Side-chain changes in a nanobody against an EfeO-type cupredoxin-like protein

The starting design is a nanobody modelled against an EfeO-type cupredoxin-like domain-containing protein from Armatimonadota. Structures and outcomes are all computed; nothing here is measured.

Target: MRAPQAFLLAAFATAVAAGCKSEPVAASTTEGVQRATITIDGGKYTPNLITVQRGKPVALTFKGGQELGCGGTVVFKSLNQSKEVESGKSVTFTFTPDKAGEIPFTCGMDMYDGKVVVK

Starting nanobody: QVKLEESGGGSVQAGGSLRLSCAASGHLFGTIFMGWFRQVPGKEREGVARIKTSDGSTWYADSVRDRFTISQDNAKNTVYLQMNSLKLEDTAIYYCTLLQIDWDNDGRVYQVWGQGTQVTVSS

Folding the sequences together gives this model.
């Protein structure tokens, strides 16, 4: 017997598609780790706004799409960490934020291509 | 000890053009980005354009897209900012910057700034 669950109506899909903008995405907790996946394509990170809770481990996986542009270099300047992502490949950043606030990430030089919001 | 030397700033009438240059010297190993920021006195510094030195891929702020072009001459360790169709709001101090990443030390990040060059657009 399938559990009845509330489903979102497809009617809202047109508004989301028309925006094509990143909406805040809460990380999903699996085995005690807050996880999110970010796609790099067209020099953009999607989503570019991720919400996590402080004090618990975070694992952010960046997946390289077909067209990386400068987005294939991921820099977390405040964490003094960076990694290069190749097309069709993934890298994962791990950290445990202990203060509420924002942790920006960018493909270069603090131009703020995205951020992790720590609650 | 990386040094950045900007040139090409000055005064120009609205609708005119200027070309900024930024020559990098010193220890350039690990340089992956060069770019331009600008600052209006009393306001925060904002990004204008950047280029990835290895493959030439670029980014531009929306306010300058289609008017400004960043380019590089890797033989001279120099980047250029061609600024066309200049507007009064483009008046600012323009700073060259570069980013180095030390892949041998966990991707440690170093950012270097130039002294800045004034661009003044008048009506």
């Amino acid at each position: 017997m399938r559990a009845p669950q509330a489903f979102l109506l497809a009617a809202f899909a047109t508004a989301v598609a028309a925006g094509c903008k990143s909406e805040p995405v809460a990380a999903s907790t699996t085995e005690g780790v807050q996880r999110a996946t970010i796609t790099i394509d067209g020099g953009k990170y999607t989503p570019n706004l991720i919400t996590v809770q402080r004090g618990k481990p975070v694992a952010l996986t960046f997946k390289g799409g077909q067209e990386l542009g400068c987005g294939g270099t991921v820099v977390f300047k405040s964490l003094n960490q960076s990694k290069e992502v190749e097309s069709g490949k993934s890298v994962t950043f791990t950290f445990t934020p202990d203060k509420a606030g924002e942790i920006p990430f960018t493909c270069g030089m603090d131009m703020y291509d995205g951020k992790v919001v720590v609650k | 000890q990386v040094k950045l030397e900007e040139s090409g700033g000055g005064s120009v009438q609205a609708g005119g053009s200027l070309r900024l240059s930024c020559a990098a010297s010193g220890h350039l190993f690990g340089t992956i980005f060069m770019g331009w920021f600008r600052q209006v006195p009393g306001k925060e510094r904002e990004g204008v354009a950047r280029i990835k030195t290895s493959d030439g891929s670029t980014w531009y702020a929306d306010s300058v897209r289609d008017r400004f072009t960043i380019s590089q001459d890797n033989a001279k360790n120099t980047v250029y900012l061609q600024m066309n169709s200049l507007k009064l709001e483009d008046t600012a101090i323009y700073y060259c910057t570069l980013l180095q990443i030390d892949w041998d030390n966990d991707g440690r990040v170093y950012q270097v700034w130039g002294q800045g060059t004034q661009v003044t657009v008048s009506s």

Numbering runs sequentially along each chain, not by an antibody scheme. The nanobody's CDR3 lies along the target strand from Asn80 to Glu84, while its Phe33, Phe37, Arg50 and Trp59 gather around the target loop bearing Met109 and Met111. Changes are always in the nanobody. Each candidate is built on and compared with the reference, the best design so far.

(1) Val109→Leu scores below the reference. This CDR3 valine rests against target Val75, and its backbone hydrogen-bonds to Asn80. The candidate has no reliable pose, so crowding by the longer leucine is only an inference.

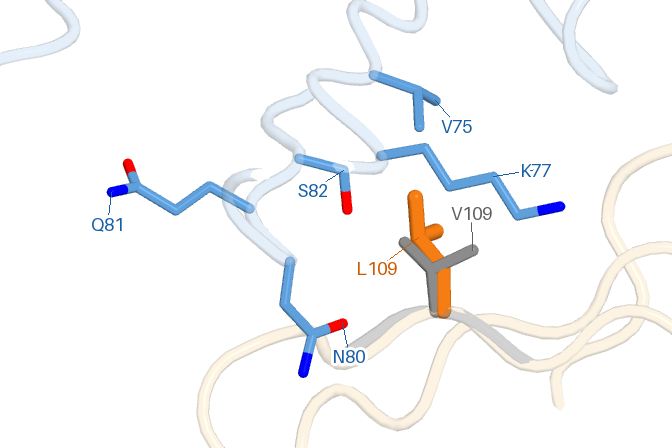
Val109→Leu laid onto the reference pose near target Val75 and Asn80, with the old side chain gray, the new orange and target residues blue. Only one of the repeated predictions is pictured each time, with dashes for its possible hydrogen bonds; a bond that most other predictions lack is treated as absent in the text.

(2) Phe33→Tyr, Ser57→Gly and Arg108→Tyr together fall far below the reference. Phe33 in CDR1 sits against target Thr73 and Cys107 through Met109, Arg108 meets Asn80, and Ser57 has no stable partner. A hydroxyl may suit Phe33's site poorly, but the placement is uncertain and no change is isolated.

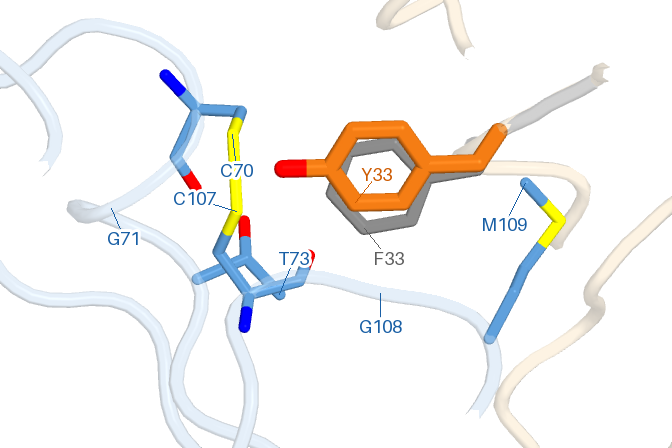
Phe33→Tyr laid onto the reference pose near target Thr73, Cys107, Gly108 and Met109.

(3) With Ser57→Glu, Leu98→Ile and Gly107→Tyr, the candidate scores below the reference. Leu98 only grazes target Met109, whereas Gly107's backbone hydrogen-bonds to Ser82. A ring could obstruct that close approach, though no dependable pose emerges and any of the changes could be responsible.

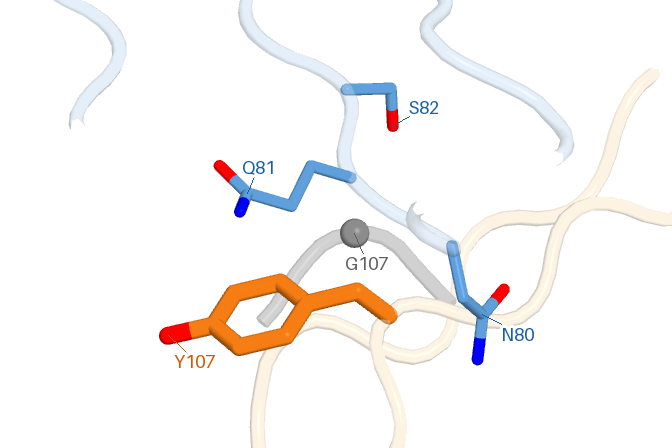
Gly107→Tyr beside target Asn80, Gln81 and Ser82.

(4) Val109→Ile also comes in below the reference, with its position on the target unresolved. Isoleucine keeps valine's branching but, like leucine, adds a carbon, suggesting little spare room beside target Val75.

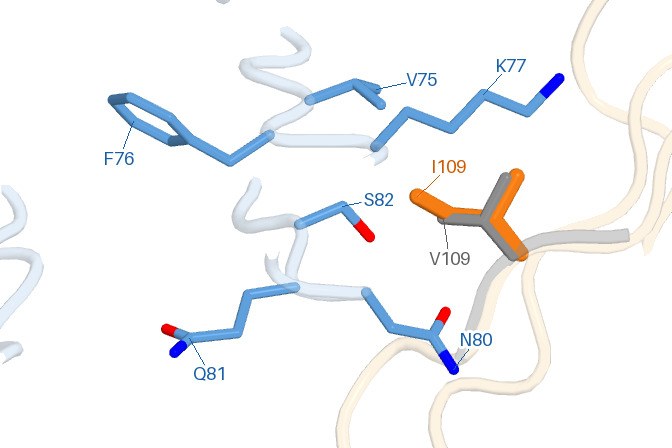
Val109→Ile beside target Val75, Lys77 and Asn80.

(5) Lys52→Arg places the candidate below the reference. The CDR2 lysine hydrogen-bonds to target Thr73 and forms a salt bridge with Glu84. Arginine keeps the charge yet gives no trustworthy pose, so lysine's reach and compact tip may matter.

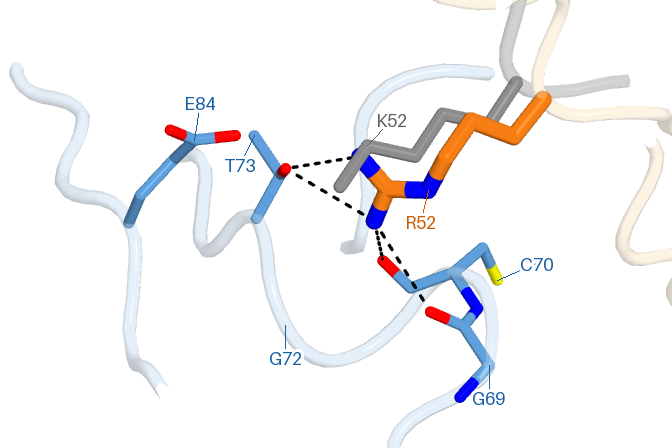
Lys52→Arg near target Thr73 and Glu84.

(6) For Ile101→Pro, the result is below the reference. Ile101 only brushes target Thr73, Val75 and Ser82, and the candidate cannot be placed with confidence. Proline restricts the backbone and removes its amide hydrogen, which might distort CDR3.

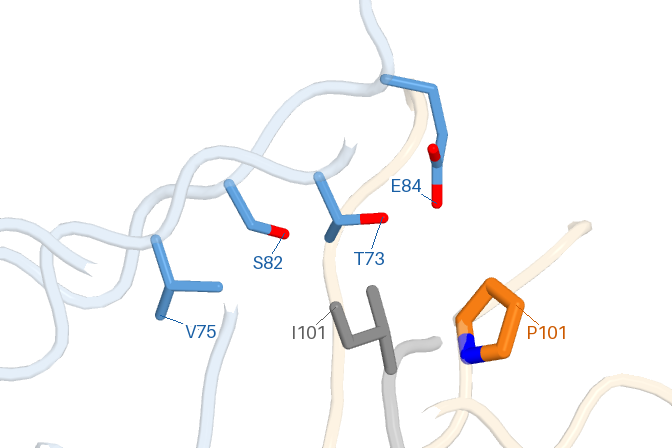
Ile101→Pro near target Thr73, Val75 and Ser82.

(7) Ser57→Arg, Asp104→Lys and Asp106→Asn jointly score below the reference. Of the original residues, only Asp106 lightly meets the target, along Asn80 through Ser82. The added positive charge could be unwelcome near target Lys83, but without a settled pose the cause stays open.

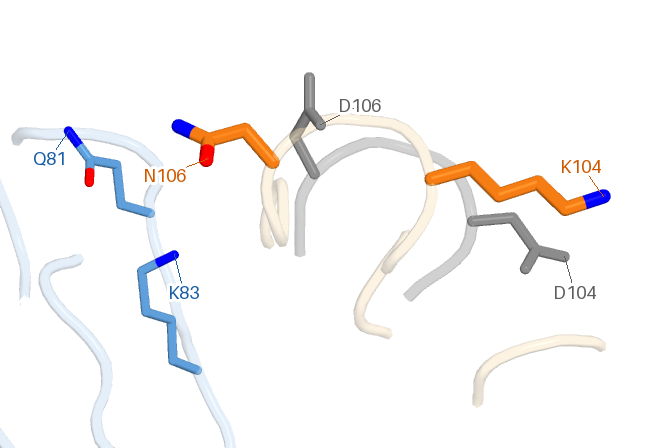
Asp106→Asn and Asp104→Lys near target Gln81 and Lys83.

(8) Met34→Phe scores above the reference and is carried forward. Both side chains at this CDR1 position merely skim target Met109, and the nanobody's Val109 loses its packing on Val75. These contacts do not explain the gain; better packing within the nanobody is one possibility.

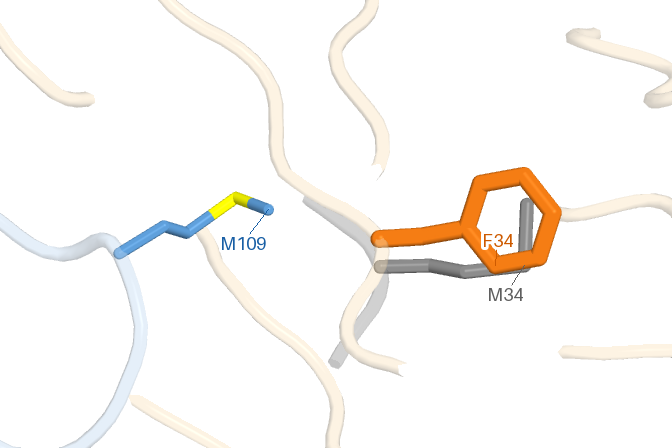
Met34→Phe near target Met109.

(9) Arg50→Gly lifts the candidate above the reference and is kept. In the reference, this CDR2 arginine presses on target Cys107 and Met109; glycine makes only glancing contact with Met109 and Met111. Asp106 gains a backbone-to-backbone hydrogen bond with target Ser82, and Val109 returns to Val75. Meanwhile Phe37 and Thr97 stop packing on Met109, and Lys52 loses its bond to Thr73. Removing a bulky charge from a largely nonpolar patch may let the nanobody settle more favorably.

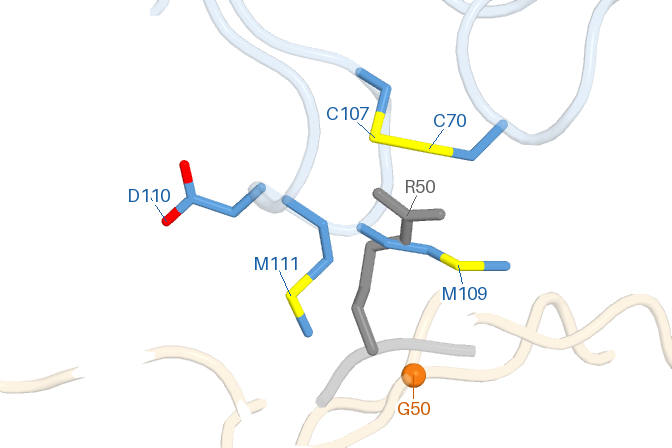
Arg50→Gly near target Cys107, Met109 and Met111.

(10) Leu28→Ile, Trp59→Glu and Asp106→Asn score above the reference and are all retained. Trp59 in CDR2 lies on target Met111 and Tyr112. Glutamate keeps those contacts, extends to Gly69, Cys70 and Met109, and hydrogen-bonds to Tyr112 and the Cys70 backbone, although Phe37 lets go of Met111. Position 28 still lacks a stable partner, and Asn106 preserves the backbone bond to Ser82. The carboxylate's new bonds are a plausible source of the gain, but the change is not tested alone.

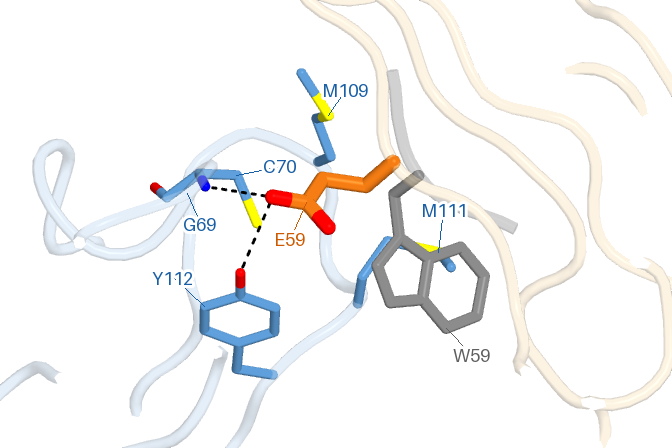
Trp59→Glu among target Gly69, Cys70, Met109, Met111 and Tyr112.

(11) Trp103→Tyr drops the candidate far below the reference. The CDR3 tryptophan spreads over target Ser82, Lys83 and Glu84, whereas the tyrosine version finds no reliable pose. The broad indole probably covers this strand better than a smaller ring can.

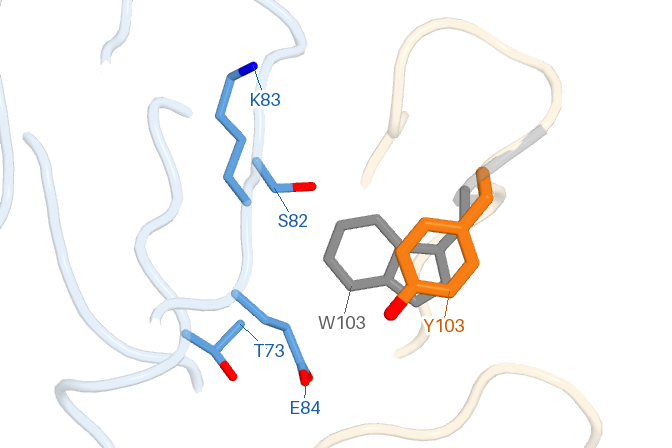
Trp103→Tyr beside target Ser82, Lys83 and Glu84.

(12) Gly50→Arg, Gly107→Glu and Val109→Asp end far below the reference, with no dependable placement. They restore bulk beside target Met109, add a side chain where the backbone bonds to Ser82, and put a charge where valine meets nonpolar Val75. Each could hurt, but their shares cannot be separated.

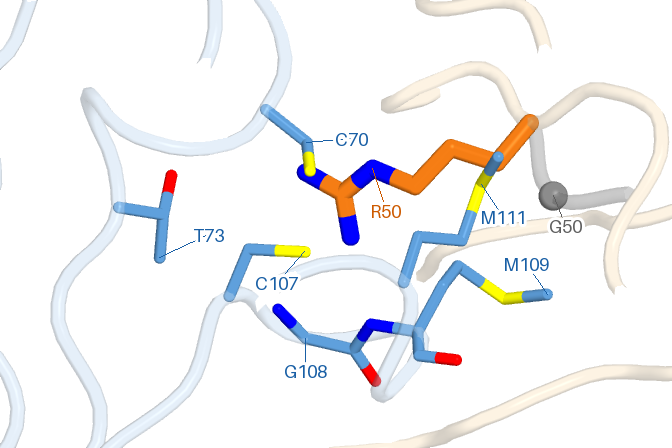
Gly50→Arg near target Cys70, Cys107, Met109 and Met111.

(13) On its own, Gly107→Leu scores far below the reference. Glycine's backbone bonds to target Ser82 give way to faint contact with Asn80 and Ser82. Asn106 also loses its bond to Ser82, while Val109 regains one to Asn80. A side chain here seems to disrupt pairing with the strand, consistent with the tyrosine and glutamate candidates.

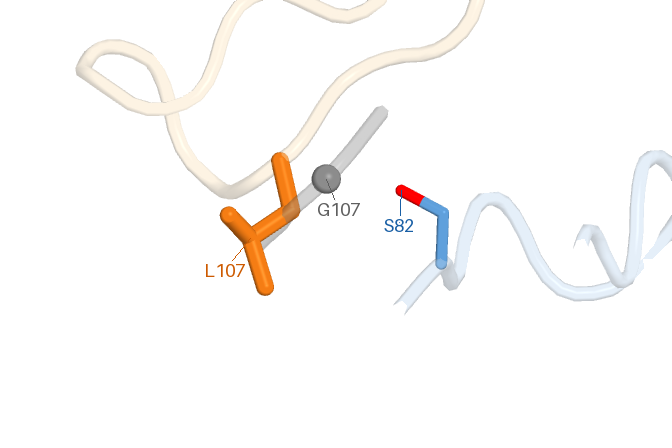
Gly107→Leu beside target Ser82.

(14) Leu99→Phe leaves the candidate far below the reference. The CDR3 leucine scarcely reaches target Lys77 and Gly108, while phenylalanine packs against both and Asp110. More contact does not explain the loss, though a bulky nonpolar ring might hinder hydration of the charged side chains.

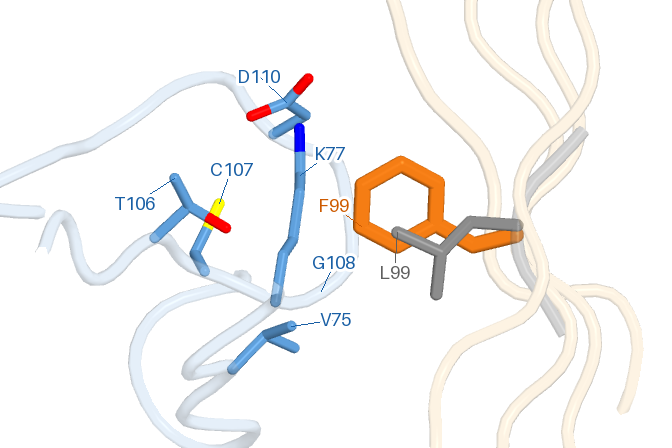
Leu99→Phe near target Lys77, Gly108 and Asp110.

(15) Combining Ile51→Phe, Ser57→Lys and Trp103→Phe puts the candidate far below the reference. Positions 51 and 57 lose their light contact with target Met109. Phe103 keeps Lys83 and Glu84 but no longer covers Ser82, and Asn106's backbone bond to Ser82 disappears. This echoes Trp103→Tyr, although the CDR2 changes may contribute.

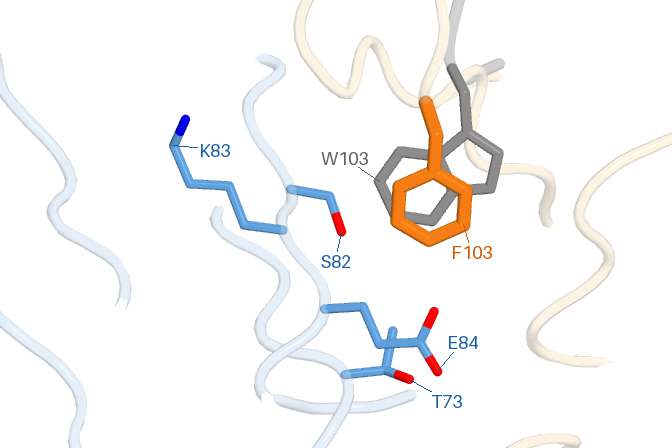
Trp103→Phe beside target Ser82, Lys83 and Glu84.

The best design is candidate 10, carrying Leu28→Ile, Met34→Phe, Arg50→Gly, Trp59→Glu and Asp106→Asn. It scores far above the start, with a confidently predicted interface.

Final nanobody: QVKLEESGGGSVQAGGSLRLSCAASGHIFGTIFFGWFRQVPGKEREGVAGIKTSDGSTEYADSVRDRFTISQDNAKNTVYLQMNSLKLEDTAIYYCTLLQIDWDNNGRVYQVWGQGTQVTVSS

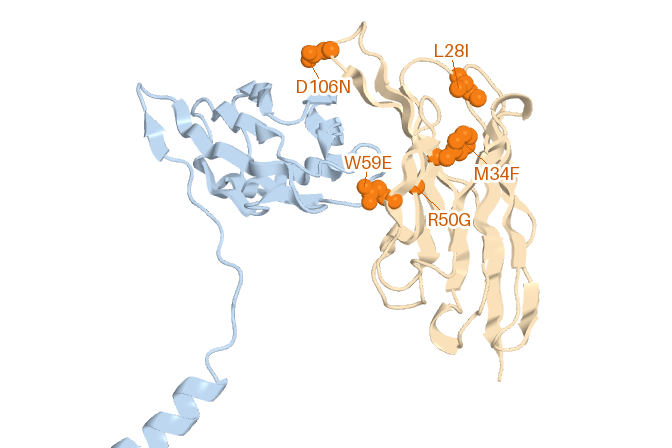
The final complex, with the target pale blue, the nanobody pale orange and side chains that differ from the start as orange spheres.

Along the target strand, the predictions favor a broad Trp103 over Ser82 through Glu84, and a Gly107 that lets the backbone at positions 106 and 107 pair with Ser82. Nearby, they favor a compact Val109 against target Val75 and Lys52 opposite Glu84, with Gln111 bonding to Lys77 throughout the comparison of start and final design. Around the target's methionine loop, the favored arrangement has Phe33 on Met109, glycine rather than arginine at position 50 and, less certainly, Glu59 accepting hydrogen bonds from Tyr112 and the Cys70 backbone. Phe34 helps without a clear interface role. The predictions disfavor smaller rings at position 103, side chains at 107, extra bulk at 99 or 109, arginine at 52 and proline at 101.